The target is a cold-shock protein from Candidatus Fukatsuia: MKGSVKWFDEKKGFGFITPGDGSHDALVCSADIVTDGFKILNEGQIVEYDVEEGAKGPVAKNVRST

The starting antibody Fv, numbered sequentially along each chain: VH: QVQLQESGPGLVKPSETLSLTCTVSGGSDDDEIYLWGWIRQPPGKGLEWIGSILESTFPIYNPSLKSRVTISVDTSKNQFSLKMNSMTAADTAVYYCARTRIEVELDPDRSVTLYIDYWGQGTLVTVSS VL: QSALTQPPSVSGAPGQRVAISCTGSSANLRSGSDVHWYQQLPRTAPKLLIYGNNKRPSGVPDRFSGSQSGTSASLVITGLQPEDEADYFCQSIASGGLTIVFGTGTKVTVL

The two are predicted to dock like this:
Amino acid sequence: MKGSVKWFDEKKGFGFITPGDGSHDALVCSADIVTDGFKILNEGQIVEYDVEEGAKGPVAKNVRST
Amino acid sequence: QVQLQESGPGLVKPSETLSLTCTVSGGSDDDEIYLWGWIRQPPGKGLEWIGSILESTFPIYNPSLKSRVTISVDTSKNQFSLKMNSMTAADTAVYYCARTRIEVELDPDRSVTLYIDYWGQGTLVTVSS
Amino acid sequence: QSALTQPPSVSGAPGQRVAISCTGSSANLRSGSDVHWYQQLPRTAPKLLIYGNNKRPSGVPDRFSGSQSGTSASLVITGLQPEDEADYFCQSIASGGLTIVFGTGTKVTVL
């Protein structure tokens, strides 16, 4: 699915993605970012990702730039 | 020790916009990530979360109130604010500002929780003509 | 989204044990959820009492304890004291991320 990065903290290594379809925001962790470079995201960046339902809400996996 | 203090009018006319400000003072120089939020409590009733803003850029609102609520931050004044449009008598309540901690479990399962570690004193807002 | 359900009131004599339940749907309280608790003394703001199901902030006496299992959480007060007479609220995060949900509140009366 596609979404936009609403917030990301490089030092803490996590952030949130708002889906383009208006569903719930998802937690993204730096470990789940797929890139050849640094595992960081920028506010407003468009990403493609898989969503997994966790006990405490959706988690974004395999997060990559589009 | 962090202190939060609400300010704003105690009386609002029906259909008008409520505007409240929370002033933050005390030791907030750490690297920790906080949300700044608003909760209300009608007299003699329970707590209702209105919304919170993650640092200064990512607001999250109660879905039942989202259409008429705006939360914003003025970092230069150590303040954050609430605007709530189209006030009615049902909006009469004590309004609290709050600092919220975010805790993220990165391993083994990614998860997030939020809880309020500091509350303001509360300010009564009455909606009456 | 429904609020978390709490009994409206519980009571006990000084020195007794009281327990407050907090029950949700799978949408806002399920196995693995974190539940937080707030104490609201009469005519005061709430304050954090328990976080992360069972952790006490500095200054909270150990007669307050919490637990979470299934779709329920519990706050237990042992050695009940007159100053524990207050309203108590549980709080969780609704499924779908960052929505704070409070319980309906429980008044504790000390007889």

All structures and binding changes here are computed predictions rather than measurements.

## Candidate 1: heavy H1 and H2, light L1

Heavy I33L + L54Y + E55V, with light G32S, was predicted to weaken binding. Originally, all three heavy residues touched target W7, and the light G32 backbone hydrogen-bonded to target K56. Reshaping so much around one tryptophan may have spoiled the fit, but the candidate could not be placed reliably. The starting design remained the parent sequence.

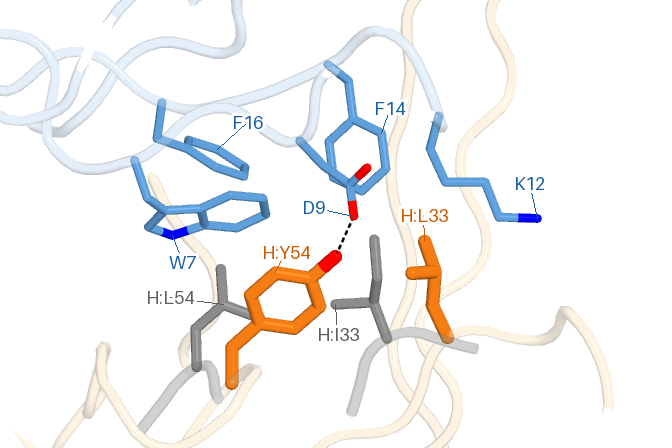
Heavy I33L and L54Y near target W7, F14 and F16, with old side chains gray, new ones orange and target residues blue. Throughout, dashed lines are the polar contacts of just the one model drawn; some don't hold up in repeat predictions, and the text doesn't count them.

## Candidate 2: polarity swaps

Heavy L54Q with light R30I + G32E was expected to hurt and was discarded. Heavy L54 had rested against target W7 and F16, rings that generally suit leucine better than polar glutamine. Light R30 had hydrogen-bonded to the backbone of target G54 and A55, which an isoleucine side chain cannot do. Without a dependable pose, both explanations remained tentative.

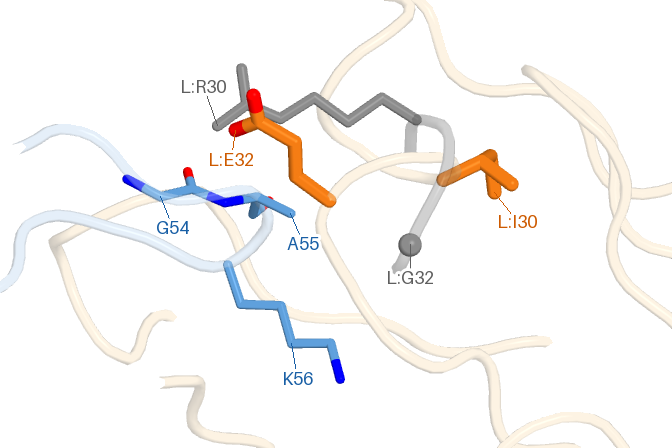
Light R30I and G32E near target G54, A55 and K56, with the candidate overlaid on the parent's pose.

## Candidate 3: the H3 loop

Heavy I102S + L106Q + R110W + S111M was predicted to weaken binding sharply and was dropped. Heavy I102 and L106 had offered nonpolar surfaces to target F16 and C29, and both became polar. Tryptophan also removed the charge behind heavy R110's salt bridge to target D32. These losses plausibly added up, though the new arrangement was uncertain.

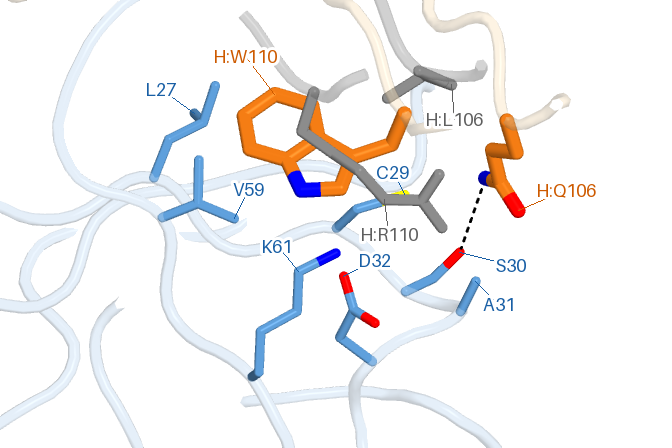
Heavy R110W and L106Q beside target L27, C29, D32, V59 and K61.

## Candidate 4: three heavy loops

Heavy I33T + E55G + L106M + D109E was expected to help, and became the parent sequence. Heavy T33 kept only target W7, giving up D9, K12 and F14. Glycine at heavy 55 surrendered a hydrogen bond to target W7 but removed a negative charge near target D9. Flexible heavy M106 reached target F14 as well as C29, while heavy 109 stayed off the interface. Reduced repulsion and the methionine's reach were plausible, untested contributors.

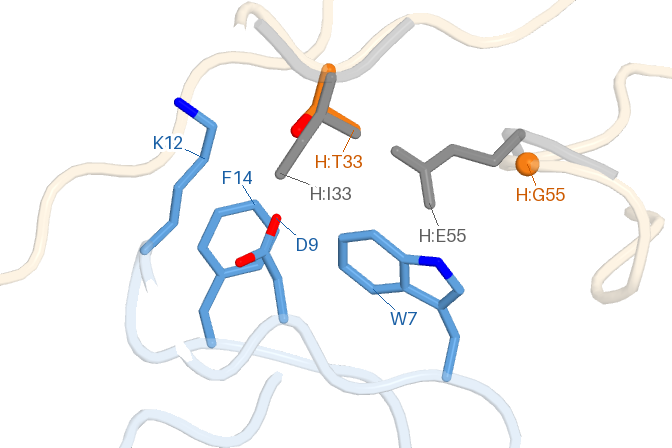
Heavy I33T and E55G beside target W7, D9, K12 and F14.

## Candidate 5: heavy 57 and light 96

Heavy T57K with light G96S was predicted to weaken binding. The lysine turned a glancing contact into a salt bridge with target E43, and the serine settled against target H24. However, heavy L54 and F58 both lost target F16, and F58 traded target D25 for E43. The bridge may have drawn H2 off the aromatic surface. Neither mutation was kept.

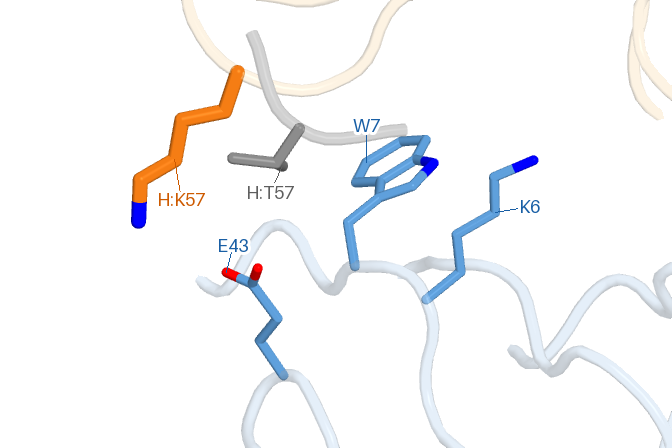
Heavy T57K with target K6, W7 and E43.

## Candidate 6: longer side chains

Heavy T33L + S111Q with light S95L was expected to hurt, leaving the parent sequence unchanged. Heavy L33 added target F14 to its W7 contact, heavy Q111 hydrogen-bonded to target K56 where serine had simply touched it, and light L95 also reached that lysine. These apparent gains did not explain the result.

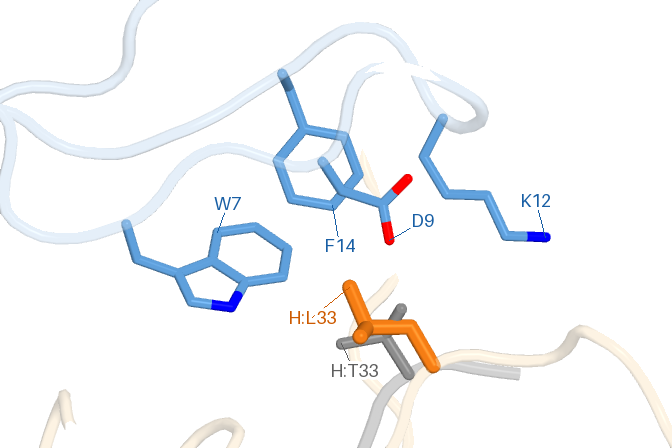
Heavy T33L among target W7, D9, K12 and F14.

## Candidate 7: proline and glycine

Heavy T33P with light D34G left predicted binding about the same and was not adopted. The proline retained target W7 and added K12. The glycine erased light D34's salt bridge to target K56, and light R30 lost its hydrogen bond to target G54. Either these polar contacts were worth little, or the proline compensated.

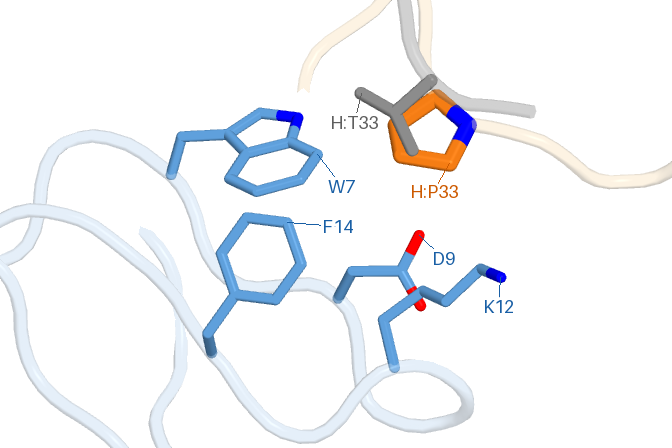
Heavy T33P next to target W7, D9, K12 and F14.

## Candidate 8: heavy 31 and 111

Heavy D31Q + S111V was predicted to weaken binding and was set aside. Heavy 31 still only grazed target K12, and valine met target K56 as serine had. Heavy R110 gained target L27, while the bridge from light D34 to target K56 disappeared. Candidate 7 had tolerated that loss, so the contacts offered no clear cause.

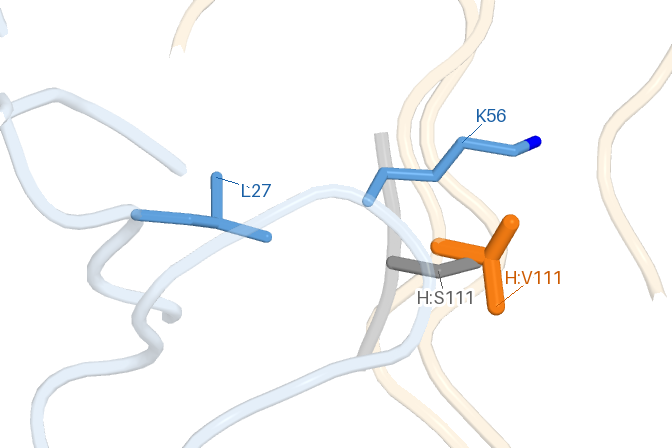
Heavy S111V near target L27 and K56.

## Candidate 9: heavy H2 and light 34

Heavy T57S + F58N with light D34E was expected to hurt and was not retained. Heavy F58 had spanned target K6, W7, F16 and D25, whereas asparagine reached only K6. Heavy L54 lost target F16, heavy M106 lost target F14, and light E34 merely brushed target K56. As in candidate 5, reduced coverage of the aromatic rings was a likely cost.

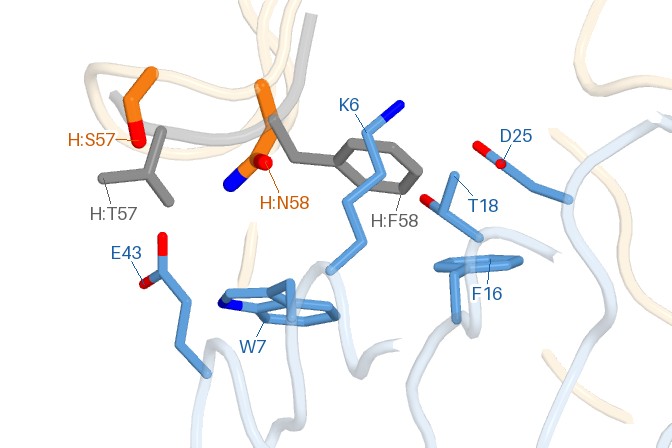
Heavy F58N and T57S facing target K6, W7, F16, D25 and E43.

## Candidate 10: heavy 58 and 102

Heavy F58Y + I102L was predicted to strengthen binding, and both were carried forward. Tyrosine preserved the ring's contacts with target K6, W7 and F16 and added a hydrogen bond to target D25. Leucine covered target F14 and F16, as isoleucine had in the parent sequence. The hydroxyl was the more obvious explanation, although a better leucine fit could have contributed.

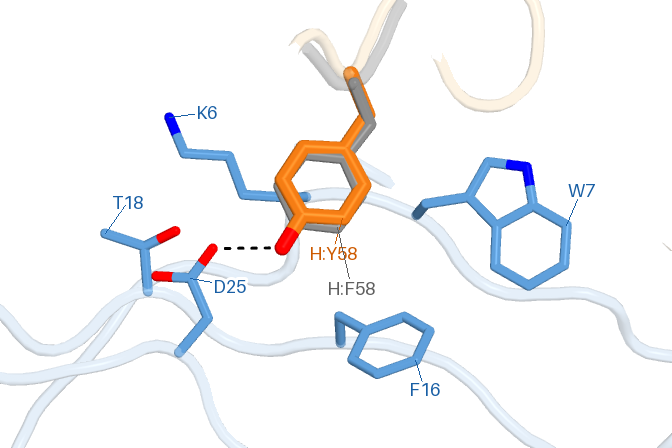
Heavy F58Y with target K6, W7, F16 and D25.

## Candidate 11: light 32 and 93

Light G32N + I93V was expected to make little difference. Asparagine lay against target A55 and K56, which glycine had only skimmed, while the shorter valine lost a faint contact with K56. These small changes along a target loop may have offset each other, and the parent sequence stood.

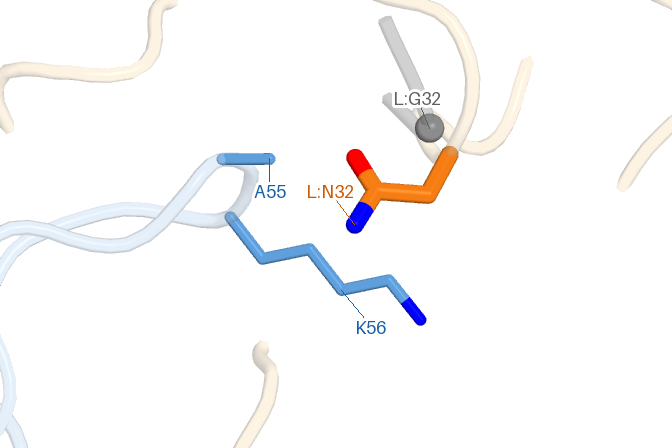
Light G32N beside target A55 and K56.

## Candidate 12: light 31 and 95

Light S31A + S95H left predicted binding essentially unchanged and was not kept. Light 31 remained at the fringe of target A55. Histidine replaced serine's faint contacts with a hydrogen bond to target E53 and a closer fit against G57. A bond at the edge competes with water, which may have limited its value.

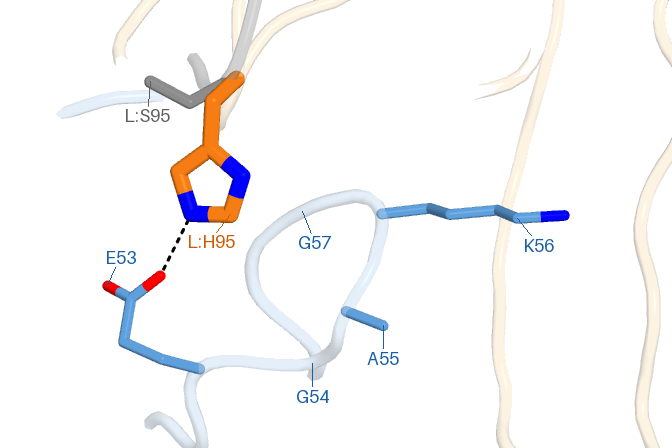
Light S95H along target E53 to G57.

## Candidate 13: position 33 in both chains

Heavy T33M with light S33K was expected to hurt badly and was discarded. Methionine extended beyond target W7 to K12 and F14, while lysine lost serine's slight contacts with target A55 and K56. Crowding by methionine or repulsion between the lysines was conceivable, but the contacts did not account for so large a drop.

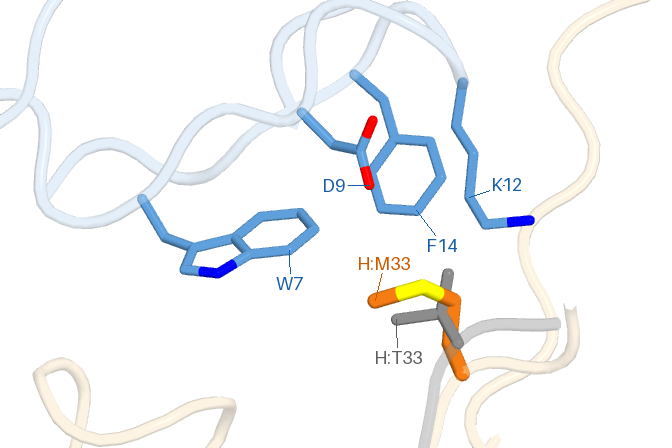
Heavy T33M near target W7, D9, K12 and F14.

## Candidate 14: heavy H3 and light L3

Heavy E103V + P108E with light S95E was predicted to strengthen binding and became the parent sequence. Neither heavy position held a lasting target contact before or after, though both could have influenced loop shape. Light 95, previously skimming target G57 and P58, now leaned on target H24 and hydrogen-bonded to it through backbone. Its glutamate sat near the like-charged target E53, but light R30 gained a salt bridge to E53, perhaps easing the repulsion.

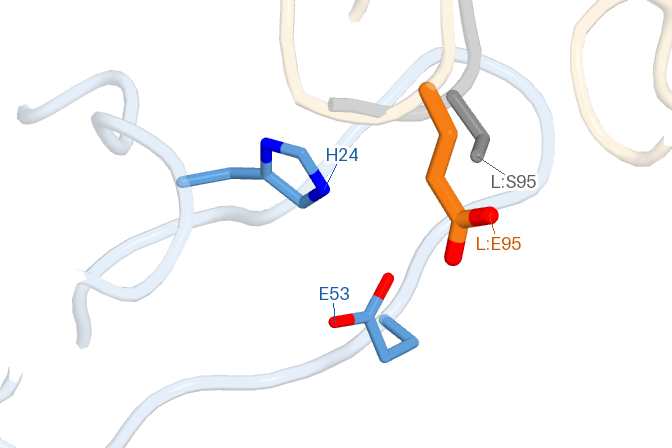
Light S95E with target H24 and E53.

## Candidate 15: prolines and larger side chains

Heavy V104P + S111R with light G32I + L98P was predicted to weaken binding greatly and was dropped. Heavy V104 had covered target F14 and L27, and light L98 had touched target F16. Prolines could have distorted both loops, and arginine put a positive charge at a position facing target K56. No trustworthy pose emerged to test these ideas.

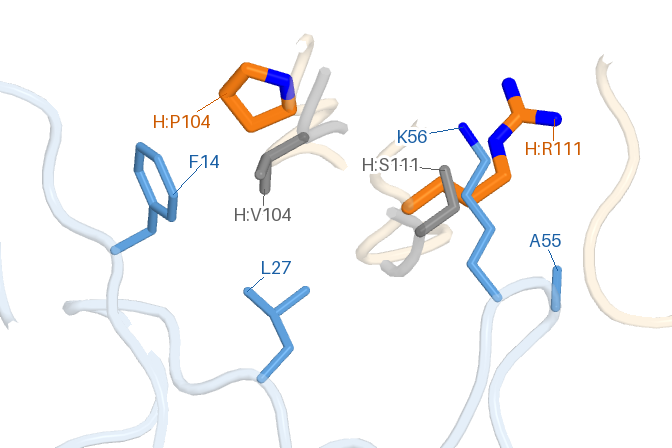
Heavy S111R and V104P near target F14, L27, A55 and K56.

## The resulting design

Candidate 14 was the best overall, combining heavy I33T + E55G + F58Y + I102L + E103V + L106M + P108E + D109E with light S95E. It was predicted to bind far better than the start, with moderate confidence in the interface.

Its sequence: VH: QVQLQESGPGLVKPSETLSLTCTVSGGSDDDETYLWGWIRQPPGKGLEWIGSILGSTYPIYNPSLKSRVTISVDTSKNQFSLKMNSMTAADTAVYYCARTRLVVEMDEERSVTLYIDYWGQGTLVTVSS VL: QSALTQPPSVSGAPGQRVAISCTGSSANLRSGSDVHWYQQLPRTAPKLLIYGNNKRPSGVPDRFSGSQSGTSASLVITGLQPEDEADYFCQSIAEGGLTIVFGTGTKVTVL

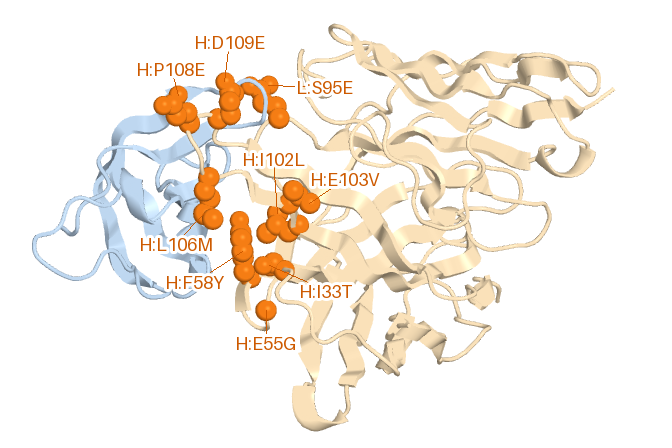
The final complex, with the target pale blue, the binder pale orange and mutated side chains as orange spheres.

## What the predictions favored

The predictions favored nonpolar coverage of the target's strand residues W7, F14, F16, L27 and C29. Heavy L54, L102, V104, M106 and V112 and light L98 supplied aliphatic side chains, while heavy Y58 offered a ring with a hydroxyl for target D25. Around this core, heavy R110 and light R30 placed positive charges against target D32 and E53, heavy T57 hydrogen-bonded to target E43, and light E95 met target H24.

Compact residues appeared to suit heavy 33, beside target W7, and heavy 111, beside target K56. Every candidate replacing heavy S111 fared worse, although each carried other mutations. The predictions also argued against combinations that put small polar residues or prolines in the nonpolar core, or that gained a peripheral salt bridge at the expense of covering target F16.